The surface this binder covers on bacterial topoisomerase II is made of two helical stretches and an adjoining loop, with aromatic and aliphatic side chains lying among polar and charged ones. The binder is a helical miniprotein of 89 residues. All structures and changes in binding described here are computational predictions, not experimental observations.

Target sequence: MARNQVIRFKLYLSYDQFLAVYQGIANTVNVRADDGRRIQFPASKIQRFLTKDGIQGYFEMELTPHNKFVAINRIA

Starting binder: NEDEELTEKDEELVEDHIENINILLDVDPERFLRNRRAAKAAYKMILRMLRKVKHKNPVLYRRVKRLKRRFKRELKEYAGRDFSGLENQ

Predicted structure:
Amino acid sequence: MARNQVIRFKLYLSYDQFLAVYQGIANTVNVRADDGRRIQFPASKIQRFLTKDGIQGYFEMELTPHNKFVAINRIA
Amino acid sequence: NEDEELTEKDEELVEDHIENINILLDVDPERFLRNRRAAKAAYKMILRMLRKVKHKNPVLYRRVKRLKRRFKRELKEYAGRDFSGLENQ
């Protein structure tokens, strides 16, 4: 029985770094996960966590066994 | 330019862009809209979405028009600008 993968990472983006999406400069986020992997995903996956202080937190990304995106949630 | 069908993927992308721009306006409209480059890019995206859904999805068309109206109002309020010249007339 194949189980989904769970990947955890810290993320700190300033408001201006997130805003760069609409300047055509960046549309992906790159992070280093707790297990040492480097992960890249679209900024739109994290946009709901935006505040005036940008995006800050500890997140959990769920993937299928074949590395397809399922969800991302803030866990701290 | 052609009478292409509007796919479910196209509709999802339009909805995603509506959410993105509304979030930027909700969180810190002054910081967003006073950034001329970012505001201009967002407005061009709104116009592109209107052209894409016009006459093909009335519900989405109305939603993008509402976003455009909000964006123009807040752009004037927070940045004193008007991008109507980008609408080609």

At the outset, the binder's first helix supplies most of the contact. Its Asn20, Ile21 and Leu24 gather around target Tyr22, while its Ile23 and Val27 lie along target Gln47 and the Leu50 to Lys52 loop. Binder Asp28 and Arg31 meet target Tyr15, and Arg37 and Ala38, on the binder's third helix, rest against target Gln23. Each mutant is made from, and compared with, the best design so far, the working design.

The mutant Asp16Glu + Leu24Lys + Asp28Asn ranks far lower than the starting design. It cannot be placed reliably on the target, so only the old contacts can be read. Binder Leu24 sits among target Phe18, Leu19 and Tyr22, binder Asp28 makes a backbone hydrogen bond with target Tyr15, and binder Asp16 only grazes target Ser44 and Gln47. A charged lysine in that hydrophobic patch is the likeliest culprit, though the mutations are not separated.

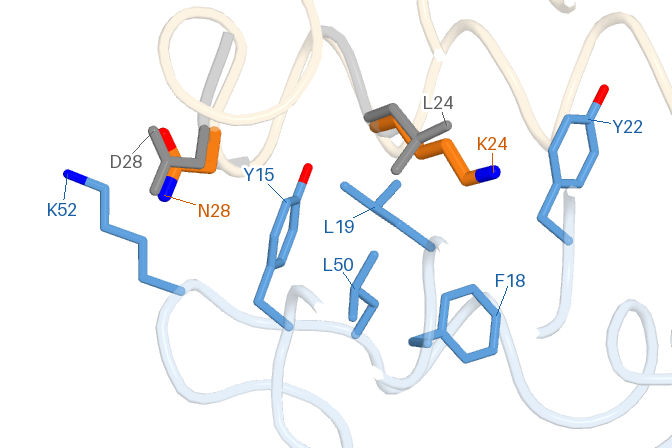
Leu24Lys and Asp28Asn near target Tyr15, Phe18, Leu19 and Tyr22, with old side chains in gray, new ones in orange and target residues in blue. These views use one predicted model apiece and draw its polar contacts as dashes; some don't hold up in repeat predictions, and the text doesn't count them.

Leu75Ala leaves the modelled interaction about as strong as before. Neither side chain at this fourth-helix position keeps any contact with the target. Elsewhere, binder Asn20 gains a backbone hydrogen bond with target Gln47 and binder Leu24 slips off target Phe18, to no net effect. The mutation is not kept.

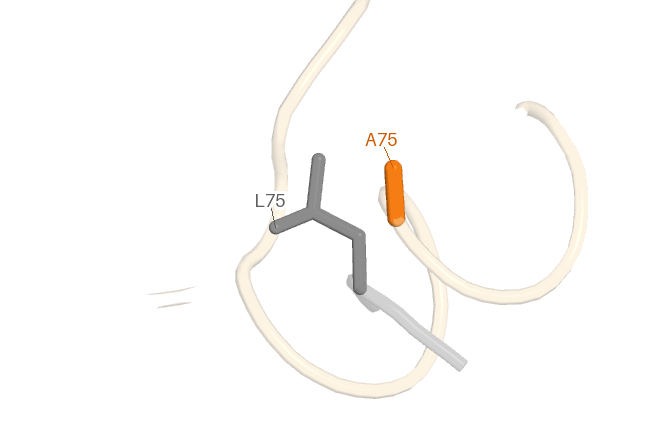
Leu75Ala, with no target residue near enough to draw.

With Arg37Tyr, the ranking is essentially unchanged. The arginine on the third helix leans against target Gln23, whereas the tyrosine hardly reaches it, which suggests that this contact contributes little. The starting sequence remains the working design.

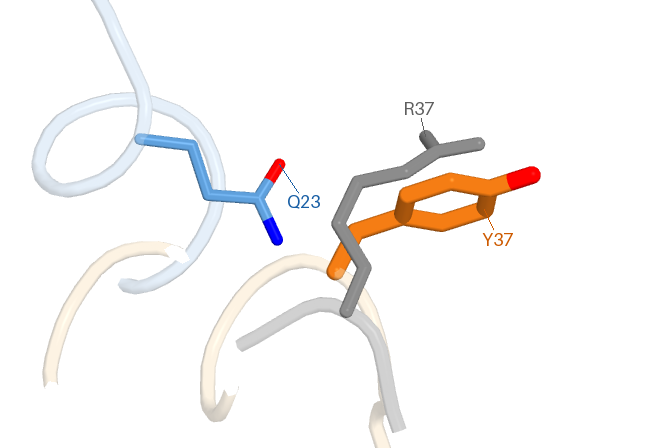
Arg37Tyr beside target Gln23.

Asn20Gly + Leu24Val + Arg37Lys makes the modelled interaction much stronger. On the first helix, Asn20 touches target Tyr22 and hydrogen bonds to target Gln47; glycine gives that up for a backbone hydrogen bond with Tyr22. Binder Val24 keeps the leucine's contacts with target Phe18, Leu19 and Tyr22, adding Leu50 and a backbone hydrogen bond with Tyr15. Binder Lys37 rests on target Gln23 as the arginine does.

New links also appear along the first helix: a salt bridge from Glu12 to target Lys45, a hydrogen bond from Asp16 to target Ser44, and a backbone hydrogen bond between Ile21 and target Tyr22. Smaller side chains plausibly let the helix settle closer, but no single mutation can take the credit. All three pass into the new working design.

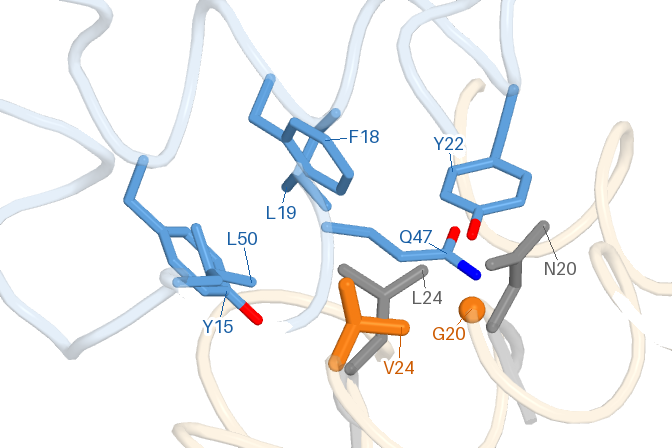
Leu24Val and Asn20Gly with target Tyr15, Phe18, Leu19, Tyr22, Gln47 and Leu50.

Glu12Ile + Glu19Asp + Arg31Gln ranks lower and is set aside. On the first helix, Ile12 cannot form the salt bridge to target Lys45, and Asp19, a methylene shorter than glutamate, loses the hydrogen bond to target Gln47. On the second helix, Gln31 still lies against target Tyr15 but replaces the salt bridge to target Asp16 with a hydrogen bond. Binder Ile21 also loses its backbone bond with target Tyr22. Any of these polar losses could contribute.

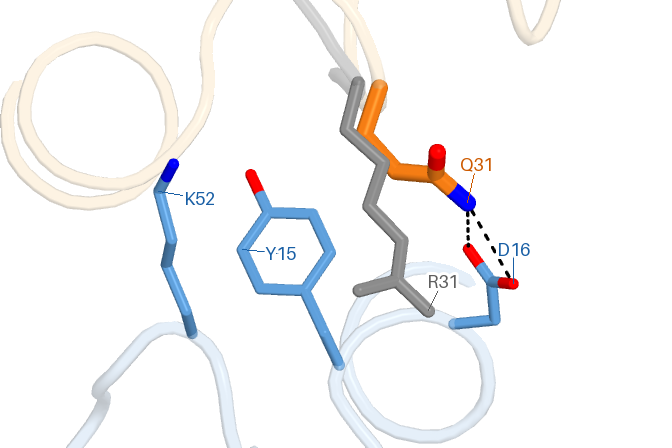
Arg31Gln with target Tyr15, Asp16 and Lys52.

The modelled interaction gets weaker with Ala38Leu, so alanine stays. The alanine on the third helix touches only target Gln23, while leucine also reaches Leu19 and Tyr22. At the same time, binder Val24 loses target Phe18 and binder Lys37 loses target Gln23. The extra bulk may win its contacts by disturbing the fit around it.

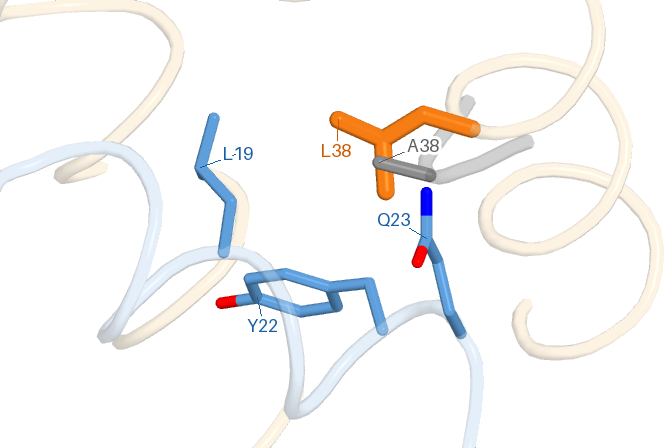
Ala38Leu with target Leu19, Tyr22 and Gln23.

Ile21Phe ranks below the working design and is dropped. Both side chains lie against target Tyr22 from the first helix, but with phenylalanine the backbone hydrogen bond to that tyrosine disappears, and binder Val24 parts from target Leu19. Pairing aromatic rings is often favorable, yet here the larger group seems to shift the helix out of position.

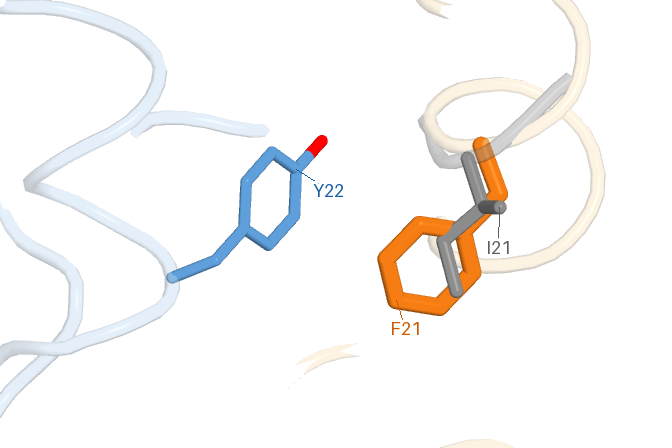
Ile21Phe next to target Tyr22.

With Glu19Trp, the modelled interaction becomes far weaker. The glutamate on the first helix hydrogen bonds to target Gln47, whose amide is a good partner for a carboxylate; the bulky indole merely brushes it. The earlier mutant containing Asp19 loses the same bond and also ranks lower, which suggests the bond matters, although the contacts alone do not explain so large a drop. Glutamate is retained.

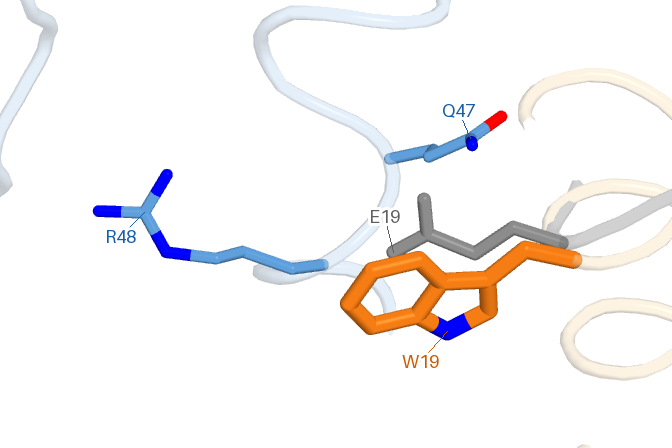
Glu19Trp with target Gln47 and Arg48.

Val27Asp + Asp28Pro + Ala38Ser ranks far lower, and no dependable bound arrangement emerges. In the working design, Val27 nestles against target Tyr15, Leu50, Thr51 and Lys52, Asp28 has its backbone hydrogen bond with target Tyr15, and Ala38 touches target Gln23. Aspartate would bring charge into a largely nonpolar contact, and proline, lacking an amide hydrogen, could reshape the loop after the first helix. Either might be responsible, and the serine cannot be cleared. None is carried forward.

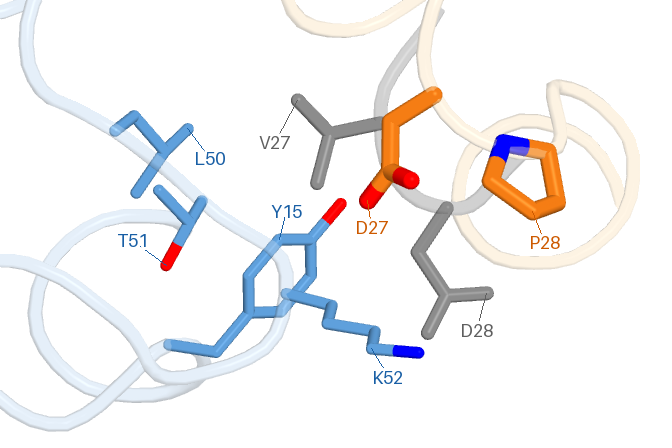
Val27Asp and Asp28Pro with target Tyr15, Leu50, Thr51 and Lys52.

Glu74Leu makes no appreciable difference to the ranking and is not adopted. Neither residue engages the target from this spot on the fourth helix. The salt bridge between binder Glu12 and target Lys45 vanishes in this mutant, hinting that it is dispensable.

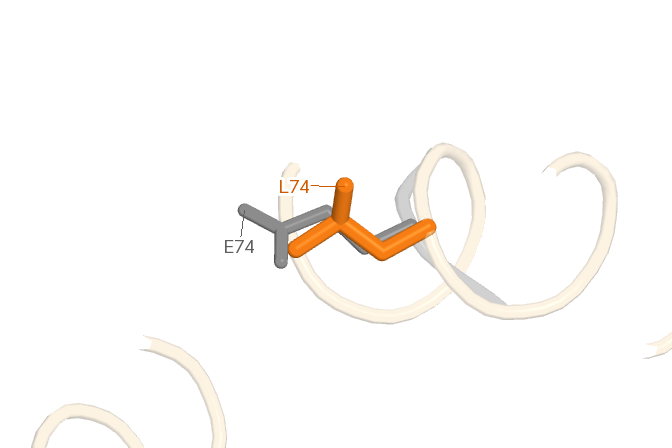
Glu74Leu, with no target residue within drawing distance.

Lys37Arg, a return to the starting residue, ranks level with the working design, which keeps its lysine. Both long, positively charged side chains lie against target Gln23. The earlier large gain therefore probably comes from the mutations at binder positions 20 and 24.

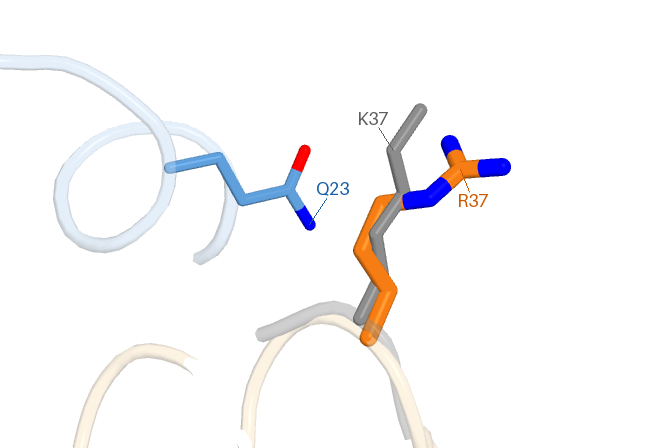
Lys37Arg beside target Gln23.

Ala41Gly strengthens the modelled interaction and joins the working design. The alanine on the third helix contacts target Tyr22 and Gln23, while glycine only skims Tyr22. The gains lie elsewhere: binder Phe32 now meets target Tyr22 and binder Asn35 meets target Leu19, although binder Val24 lets go of Leu19 and binder Ala38 of Gln23. Glycine usually costs some helix stability, but removing the methyl group may let this part of the binder close more snugly around the tyrosine.

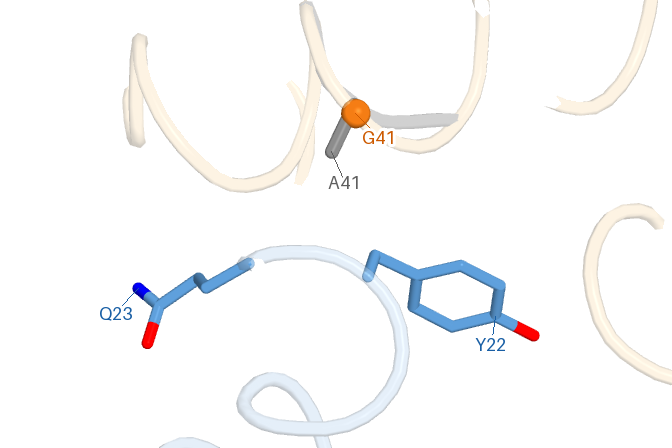
Ala41Gly with target Tyr22 and Gln23.

Ala38Val leaves the ranking about where it is. Binder Ala38 now touches target Leu19, and valine extends that to Tyr22 and Gln23. Binder Val24 regains target Leu19, but binder Asn35 loses both its contact with that leucine and its hydrogen bond to target Gln23. The changes appear to cancel, and alanine stays. As with leucine here, touching more of the target brings no predicted benefit.

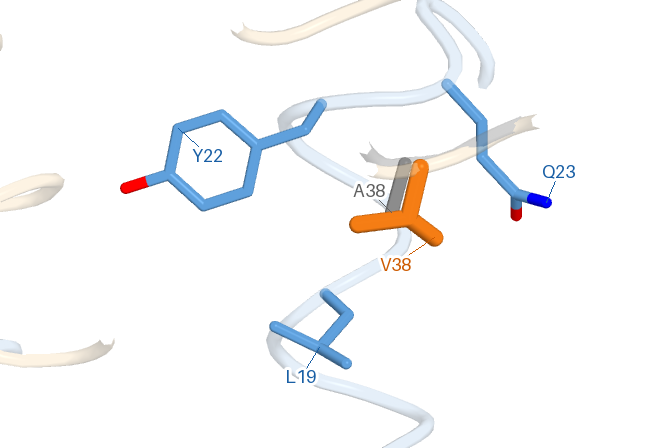
Ala38Val with target Leu19, Tyr22 and Gln23.

Val24Leu, which restores the starting residue, weakens the modelled interaction. Leucine keeps the valine's contacts and adds packing against target Tyr15 and Leu19, while binder His17 engages target Tyr22 and binder Glu19 presses against target Gln47. However, binder Gly20 and Ile21 lose their backbone hydrogen bonds with target Tyr22, and binder Phe32 comes off its ring. The longer side chain probably props the first helix out of its close fit, so valine is kept.

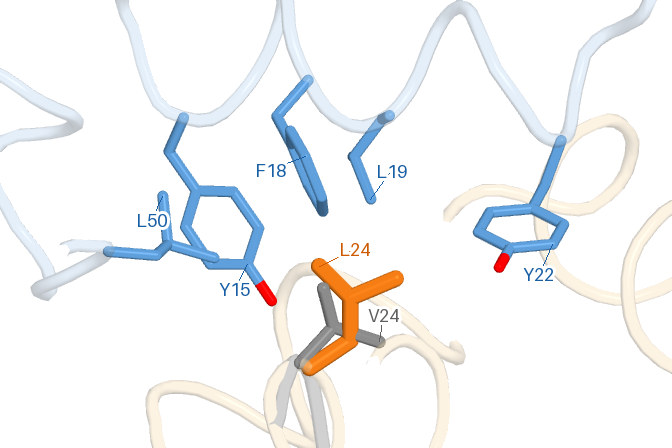
Val24Leu with target Tyr15, Phe18, Leu19, Tyr22 and Leu50.

For Val24Ala, the modelled interaction holds roughly steady. Alanine gives up the side-chain contacts with target Phe18 and Tyr22 but preserves the backbone hydrogen bond with target Tyr15. Taken with the leucine result, this suggests that close approach matters more here than the amount of hydrophobic contact. The working design retains valine.

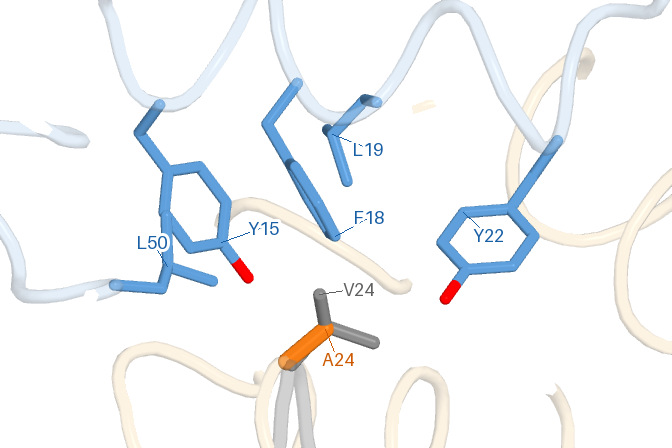
Val24Ala with target Tyr15, Phe18, Leu19, Tyr22 and Leu50.

Lys37Glu + Ala42Leu + Met45Ser ranks much lower and is discarded. All three lie on the third helix. Glu37 reverses the charge and scarcely reaches target Gln23, Leu42 still touches target Tyr22 but is bulkier than alanine, and Ser45 loses the methionine's contact with that ring. The first helix suffers too: Glu19 loses its hydrogen bond to target Gln47, and Val24 its links with target Tyr15 and Phe18. Altered packing around the target's Tyr22 may tilt the whole binder, but the blame cannot be assigned to one mutation.

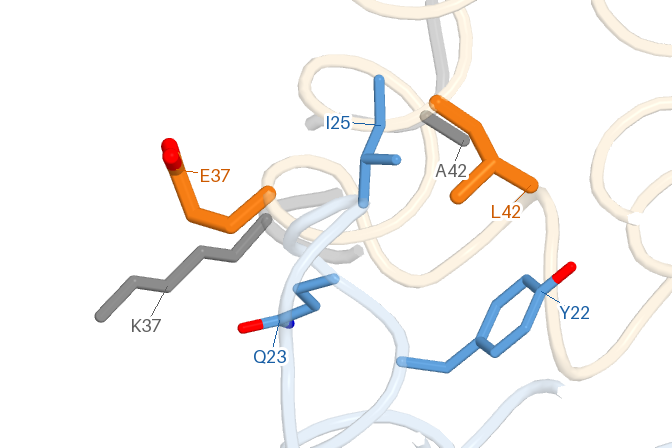
Ala42Leu and Lys37Glu with target Tyr22, Gln23 and Ile25.

The best design overall carries Asn20Gly + Leu24Val + Arg37Lys + Ala41Gly. It ranks far higher than the start, and its interface is predicted with confidence.

Final binder: NEDEELTEKDEELVEDHIEGINIVLDVDPERFLRNRKAAKGAYKMILRMLRKVKHKNPVLYRRVKRLKRRFKRELKEYAGRDFSGLENQ

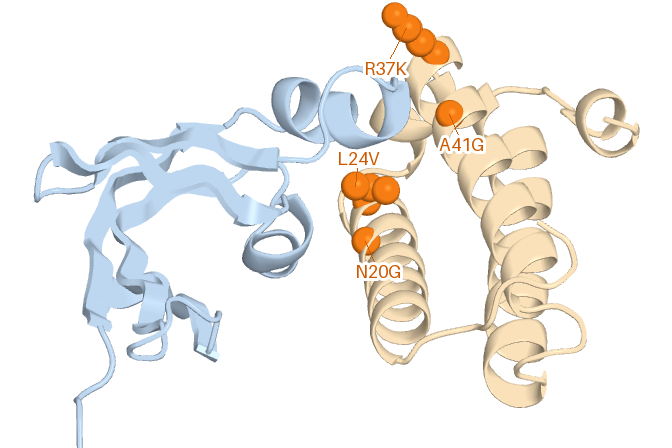
The whole final complex, with the target in pale blue, the binder in pale orange and the side chains that differ from the start as orange spheres.

What the predictions favor on this target is, above all, room for its Tyr22. Binder Gly20 and Ile21 make backbone hydrogen bonds with that tyrosine, while Ile21, Phe32, Ala42 and Met45 give its ring a nonpolar surround. The favored residues nearby are small: glycine at binder position 41, valine or alanine at 24, and glycine at 20, though that one is never tested alone. Leucine at 24 or 38 and phenylalanine at 21 are best avoided, even where they add contacts.

Around that center, the predictions favor keeping binder Glu19 within hydrogen-bonding reach of target Gln47. The best design also sets the binder's hydrophobic Ile23 and Val27 along the target's Gln47 to Lys52 stretch, its Asp16 at target Ser44, its Asp28 at target Tyr15, and its positive Arg31 opposite target Asp16, although none of these is tested singly. Binder position 37 accepts lysine, arginine or tyrosine, and the fourth-helix mutations make little difference. The combined mutants counsel, less firmly, against charge at binder positions 24 and 27, proline at 28, and a bulky residue at 42 paired with a small polar one at 45.